Scientist: How does a small helical binder cover a site where greasy side chains mingle with tyrosine hydroxyls and exposed backbone? It has to bury the first while finding hydrogen-bond partners for the rest. The target is a DUF4440 domain-containing protein from Kocuria.

Its sequence is: MSPVRAAVPFYGDLMTDHGLMILVDGSVMDRDAVIASFNDAPGWDTYEITDPRLVPAGGQTAALIYKAKASRGDAEPFEAVMNSTYALVDGQPGLALYQQTTSTH

The starting minibinder is: NNLEEYADEFLKAVNEIQESIRNKESPEKVLERIERAVREIASRSSDDDGKKSFLFIKVILKDLYYQFYFLFLIRR

This is the structural model for those sequences.
Amino acid sequence: MSPVRAAVPFYGDLMTDHGLMILVDGSVMDRDAVIASFNDAPGWDTYEITDPRLVPAGGQTAALIYKAKASRGDAEPFEAVMNSTYALVDGQPGLALYQQTTSTH
Amino acid sequence: NNLEEYADEFLKAVNEIQESIRNKESPEKVLERIERAVREIASRSSDDDGKKSFLFIKVILKDLYYQFYFLFLIRR
């Protein structure tokens, strides 16, 4: 089974009801839009995470900050710094916010 | 929660997941590695803050694994 097919039920359960993903182009996606985007996702040939940092934010919230670099074919690699913020909902962690920040200036 | 106490174990788990992906291991195998890493972290903690911490770590590791395949882009 490909990871693509497994990701749909995972993110459907992971994202909180009001959770949002904010992409580098300024797009803001809710849970339904995220799930729909997997239908046409091309995947990556390589994906690397560096400098992961766990950020506690009280007993009910935590964040992960990390840098990601991803490539596909001969195209220029995509690089960004990510913030994933998780919150407990009914005692279970869910993804409340995900934000990509470009690493270029 | 006391996430800082598990930072080294978390980093080790992230590196293992990246290696498993580079070796093209099945999703079931990678998820099993995540569960094992979380159990190891949980065995070191007996308080309520530790329980919350490894719940977060489990979810974070799974999210990172699936992000390896789906990093959402400006160009879809």
């Amino acid at each position: 089974m490909s990871p693509v097919r497994a990701a749909v039920p995972f993110y459907g359960d992971l994202m909180t009801d009001h959770g949002l993903m904010i992409l580098v182009d300024g797009s803001v996606m809710d849970r339904d839009a995220v799930i729909a985007s997997f239908n046409d996702a091309p995947g990556w040939d390589t994906y690397e995470i560096t400098d992961p940092r766990l950020v506690p934010a009280g007993g009910q919230t935590a964040a992960l900050i990390y840098k990601a670099k991803a490539s596909r074919g001969d195209a220029e690699p995509f690089e960004a710094v990510m913030n994933s913020t998780y919150a407990l909902v009914d005692g279970q962690p869910g993804l409340a916010l995900y934000q990509q920040t470009t690493s270029t200036h | 929660n006391n996430l800082e106490e598990y930072a080294d174990e978390f980093l080790k788990a992230v590196n293992e997941i990246q290696e498993s992906i580079r070796n093209k291991e099945s999703p079931e195998k990678v998820l099993e590695r995540i569960e094992r890493a979380v159990r190891e972290i949980a065995s070191r903690s007996s308080d309520d803050d530790g329980k919350k911490s490894f719940l977060f770590i489990k979810v974070i590791l799974k999210d990172l694994y699936y992000q390896f395949y789906f990093l959402f882009l400006i160009r879809r």

Colleague: Nothing here is measured; both structures and outcomes are computed predictions. The binder meets the target mainly through its first and third helices and its C-terminal tail.

Scientist: Does F56Y+V59I+F70L, all in helix 3, leave binding better or worse than at the start?

Colleague: Worse, by prediction. Y56 hydrogen-bonds to the backbone of target Q60 but gives up target T61 and A62. I59 loses target P93, and L70 trades target V4, A7 and A41 for Y11. Lost packing may outweigh the new bond. The starting design remains the current lead.

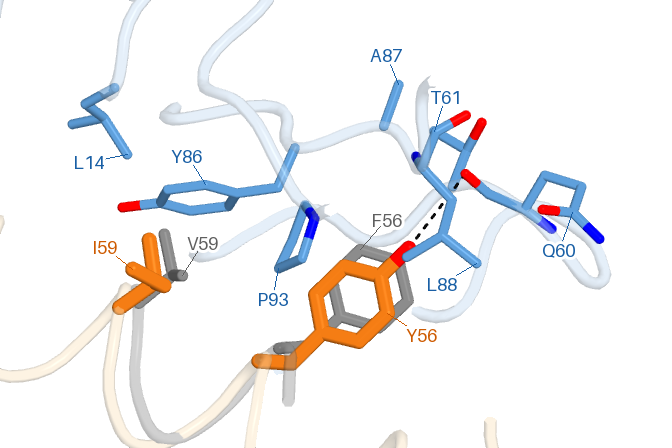
F56Y and V59I near target Q60, Y86 and P93, with old side chains gray, new ones orange and target residues blue. Dashes in these pictures mark polar contacts in a single prediction; the text counts only contacts that most of the models share.

Scientist: Does L64M+F68K+F72S improve affinity?

Colleague: No, predicted affinity is steady, so the lead stays. In helix 3, M64 loses target Y66 and K68 loses target I49. In the tail, S72 replaces a scarcely engaged ring and hydrogen-bonds to the backbone of target P42, perhaps compensating.

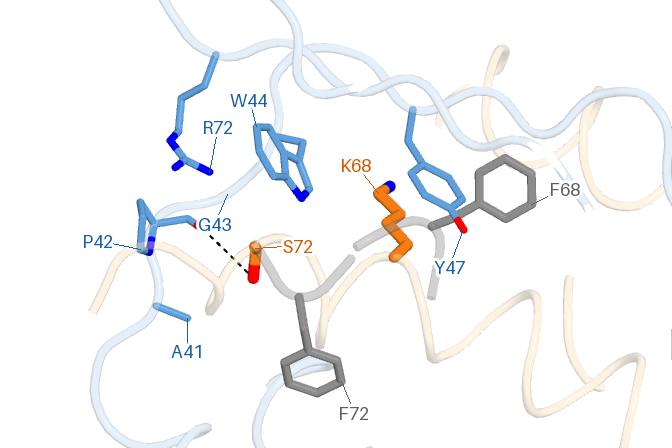
F72S and F68K beside target P42, W44 and Y47.

Scientist: What happens to binding with F10L+R36K+I74L?

Colleague: It is predicted to weaken. In helix 1, L10 keeps target L54 but no longer reaches target L64, which binder I60 also loses. That may cost more than L74 gains against target M29 and S37. Binder position 36, in helix 2, has no lasting contact either way.

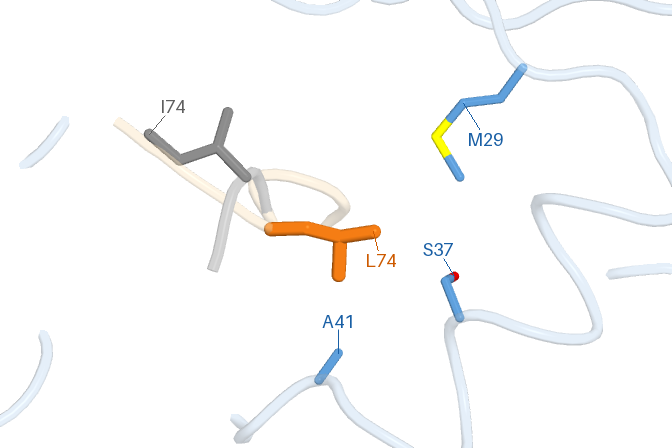
I74L with target M29, S37 and A41.

Scientist: Is K62E+L71H better or worse than the current lead?

Colleague: Better, in the prediction, and both replacements carry forward. E62 rests against target F10 as the lysine did. H71, at the start of the tail, gives up target F78 and M82, lies against target W44 and Y47, and hydrogen-bonds to the W44 backbone. Binder Q67 also gains a bond to target Y47. A polar ring plausibly suits this mix of aromatics and backbone, though the charge reversal may contribute.

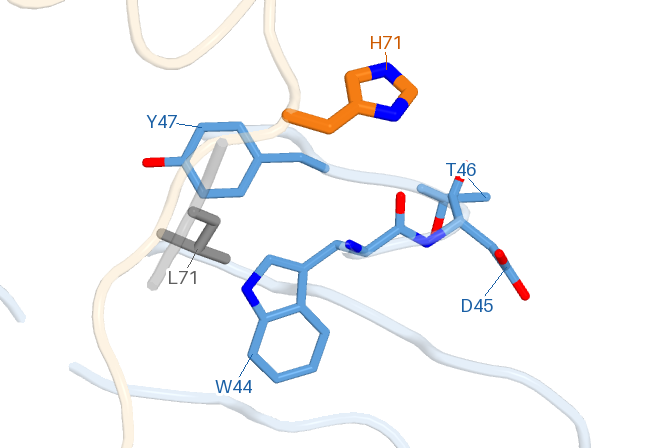
L71H beside target W44, D45, T46 and Y47.

Scientist: Does affinity improve with F10Y+Y66I+L73Y?

Colleague: No, predicted affinity drops sharply. Binder Y10 loses target L64, suggesting that a hydroxyl fits that greasy patch poorly. I66, in helix 3, picks up target F38 but loses target A6 and A7. In the tail, Y73 leaves the leucine's place against target W44 and Y47.

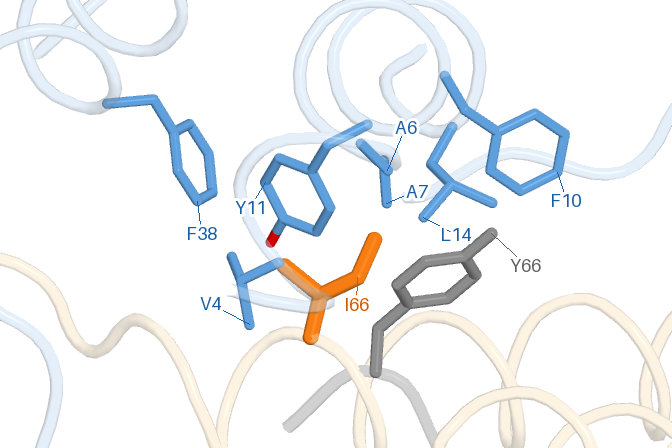
Y66I among target A6, A7, F10, Y11 and F38.

Scientist: What if we go with D63V+Y66L+F72L?

Colleague: Modelled binding gets much weaker. Binder D63, in helix 3, hydrogen-bonds to target Y11 and Y86; valine cannot, probably leaving those hydroxyls poorly satisfied. L66 also loses target A6 and A7, while L72 moves from target Y11 and F38 to W44.

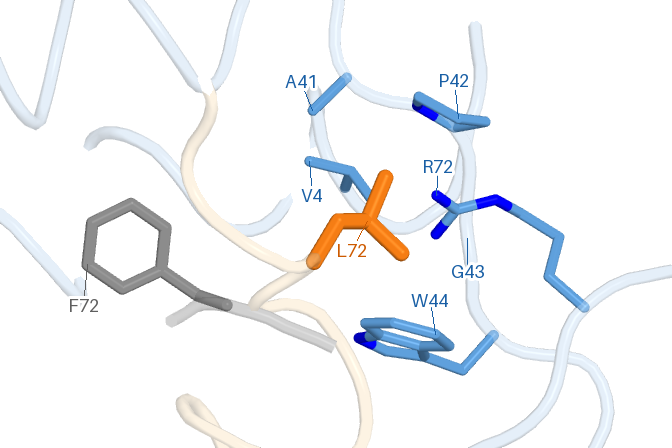
F72L near target A41, P42 and W44.

Scientist: Tell me whether Q67F+F70M binds better or worse.

Colleague: Neither; predicted binding is about equal, and the lead is unchanged. F67, in helix 3, exchanges hydrogen bonds to target Y47 and Y66 for contact with target Y11 and Y98. M70 swaps target P3 for A7 and F38. Added burial may offset the lost bonds.

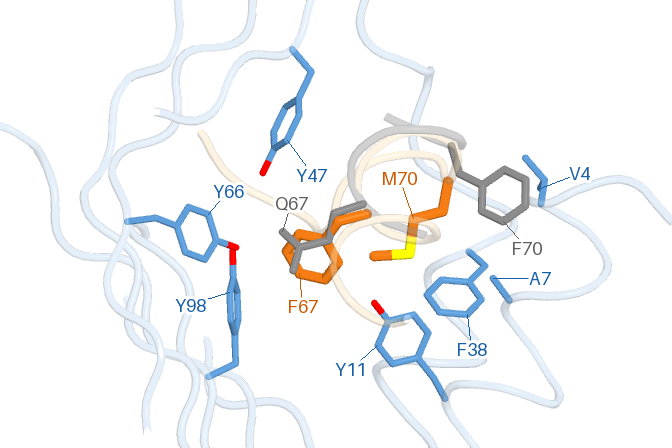
F70M and Q67F with target A7, Y11, F38 and Y98.

Scientist: Does V59D+D63E+L64A raise affinity?

Colleague: No, computed affinity falls steeply. The binder cannot be placed reliably, so the new contacts are unknown. My inference is that D59 brings charge to where valine met target L14, Y86 and P93, E63 overshoots the tyrosine hydroxyls, and A64 leaves a hollow.

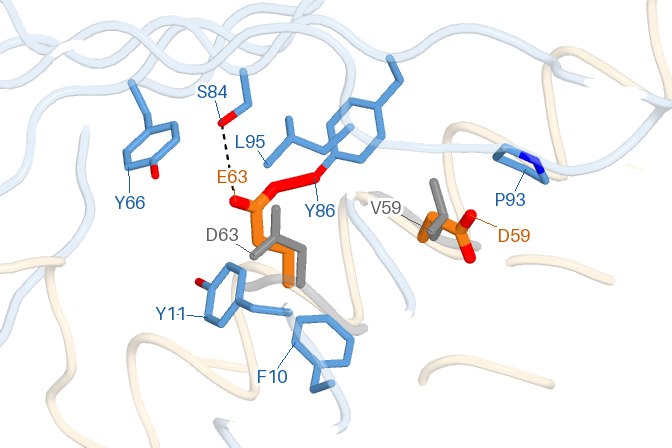
D63E and V59D with target Y11, Y86 and P93.

Scientist: What does F10A+L73W do to binding?

Colleague: It is expected to weaken greatly. Binder A10 reaches neither target L54 nor L64, probably leaving a gap under helix 1. W73 finds target M21, L23, M29 and F38, but abandons target W44 and Y47.

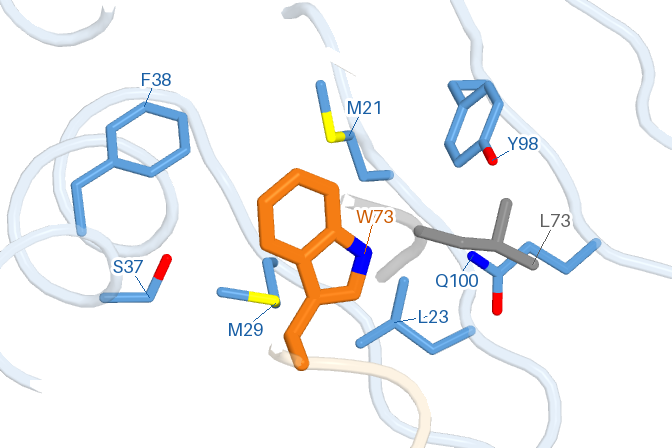
L73W among target M21, L23, M29 and F38.

Scientist: Is K52V+I57V+V59A, along helix 3, better or worse?

Colleague: Far worse, by prediction. V52 cannot make the lysine's hydrogen bond to target Q60, V57 loses a glancing contact with target L54, and A59 keeps target P93 but not L14 or Y86. The shorter side chains seem to leave this stretch underfilled.

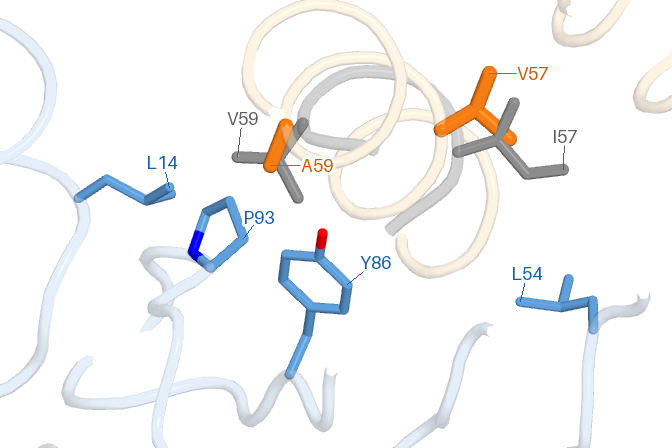
V59A and I57V with target L14, L54, Y86 and P93.

Scientist: Would F10K+V59I+F72I improve affinity?

Colleague: No, predicted affinity drops a long way. No dependable arrangement emerges, so contacts cannot explain it. I suspect the lysine, which puts a charge where phenylalanine covered target L54 and L64.

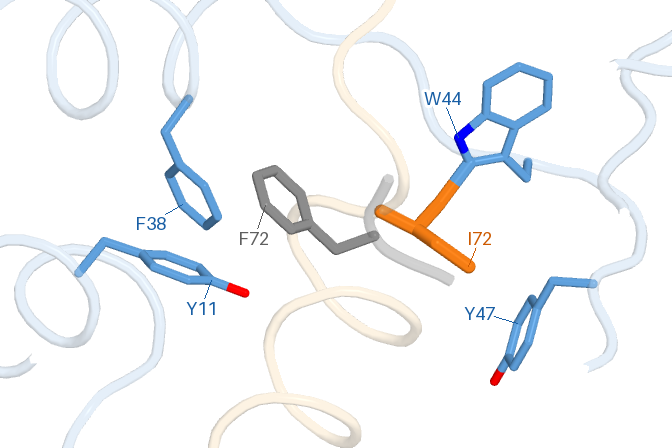
F72I with target Y11, F38, W44 and Y47.

Scientist: What happens with I60V+R76K?

Colleague: Computed binding gets much weaker. V60, in helix 3, keeps target Y86 but loses target L64. The binder shifts, and its N1 loses hydrogen bonds to the backbone of target G58 and T61. Neither residue at binder position 76 holds a contact here, so the missing methyl group at 60 is the likelier cause.

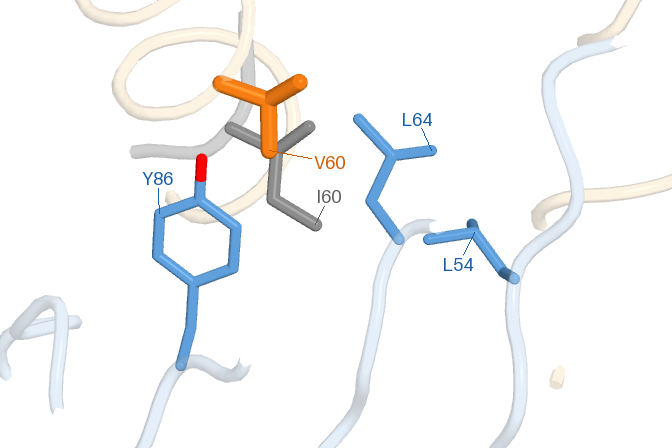
I60V beside target L54, L64 and Y86.

Scientist: Does K52R+V59I+F72V leave binding better or worse?

Colleague: Neither; it is predicted to be about equal, so this design is not kept. R52 hydrogen-bonds to the backbone of target G59 instead of to Q60. I59 retains the valine's partners and adds target G94, while V72 still meets target Y11 and F38. Each position keeps its chemical character, which suggests V59I is tolerable and its earlier companions were the trouble.

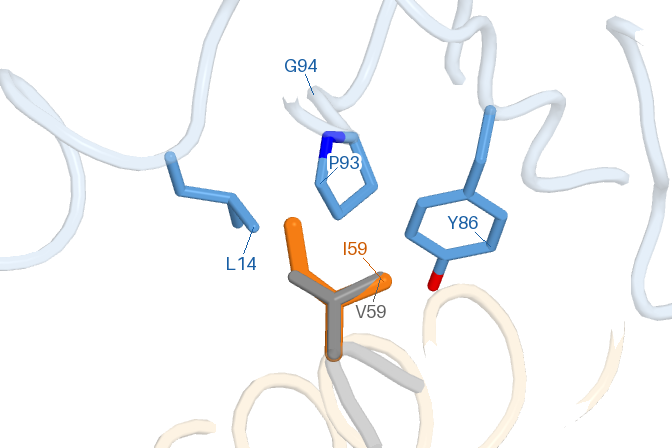
V59I with target L14, Y86, P93 and G94.

Scientist: Is affinity any higher with L3A+Y66E+L73F?

Colleague: No, modelled affinity is far lower. Binder A3, in helix 1, loses target A62. E66 keeps target F10 but loses A6, A7 and Y11, a largely nonpolar surface that probably disfavors a carboxylate. F73 only grazes target W44 and Y98.

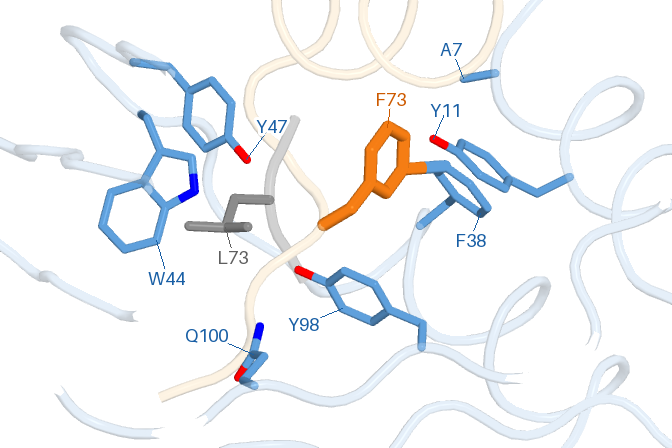
L73F near target W44, Y47 and Y98.

Scientist: What happens to binding if we go with F68L+F70Y+I74L?

Colleague: It is predicted to improve, making this design the current lead. L68 keeps target Y47 and I49 and adds E48, and Y70 extends from target P3 to A6 and A7. Where isoleucine was hardly engaged, L74 nestles against target L23, V34 and F38, and its backbone hydrogen-bonds to target Q100. A better-seated tail may help, though I74L also appeared in a losing design and cannot take sole credit.

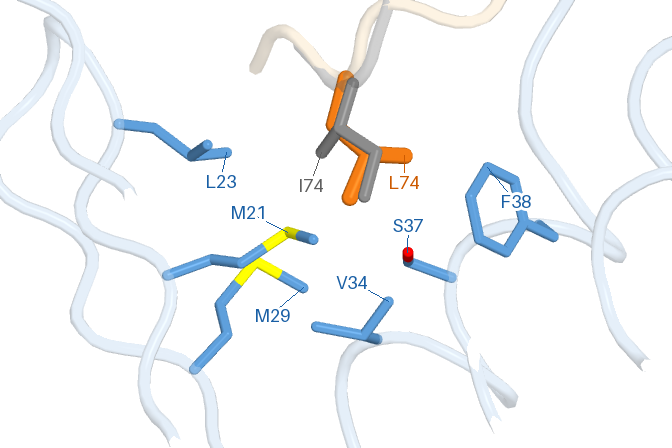
I74L among target L23, V34 and F38.

Scientist: Is N1M+L3I+F72I better or worse than that lead?

Colleague: Better, by prediction, and these replacements are kept. At the N-terminus, M1 trades hydrogen bonds to the target backbone for packing along target G59, Q60 and T61. I3 adds target L54 to P56 and A62. I72 keeps target Y11 and F38, exchanging M21 for V4 and A7. Closer nonpolar fit at both ends could explain the gain.

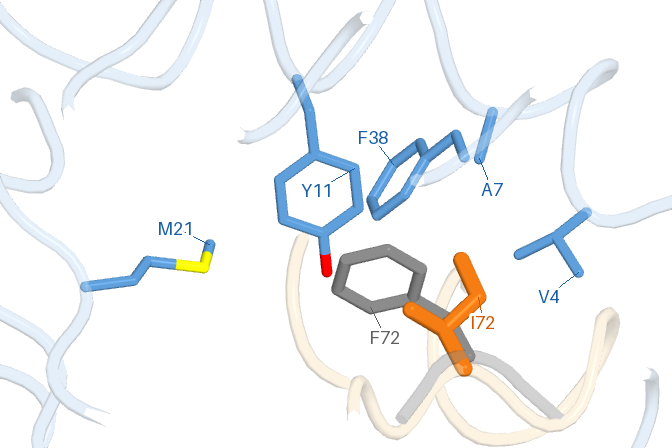
F72I with target V4, A7, Y11, M21 and F38.

Scientist: Which design is best overall?

Colleague: The one combining K62E+L71H, F68L+F70Y+I74L and N1M+L3I+F72I. It is predicted to bind far better than the start, with a confidently modelled interface.

Its sequence is: MNIEEYADEFLKAVNEIQESIRNKESPEKVLERIERAVREIASRSSDDDGKKSFLFIKVILEDLYYQLYYHILLRR

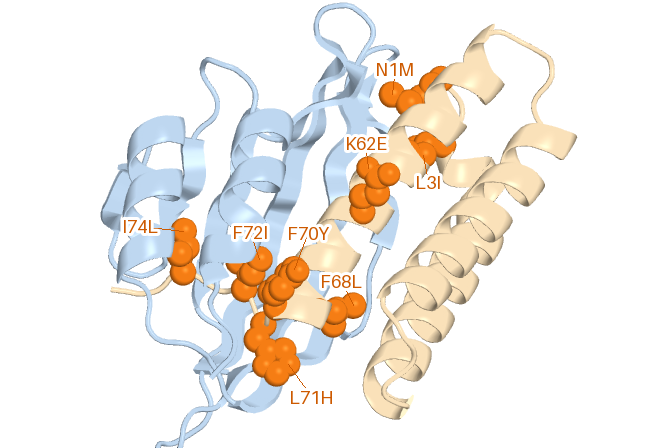
The whole final complex, with the target pale blue, the binder pale orange and side chains that differ from the start as orange spheres.

Scientist: So what does this target want from a binder?

Colleague: Since the replacements come in groups, each preference is an inference. The predictions favor a well-filled nonpolar center: binder F10 over target L54 and L64, binder I60 against target L64 and Y86, and binder F56 with valine or isoleucine at 59 around target Y86 and P93. Beside it, they favor binder D63 to partner the hydroxyls of target Y11 and Y86, and the ring of binder Y66 against target A7 and F10.

Toward the tail, they favor binder L68 and Y70, a polar ring at 71 to meet the backbone of target W44, and branched aliphatic side chains at 72 to 74. At the other end, nonpolar residues suit binder positions 1 and 3. They argue against shrinking binder positions 10, 59 or 60, adding polarity at 10 or charge at 59, replacing D63 or the ring at 66, and putting an aromatic residue at 73.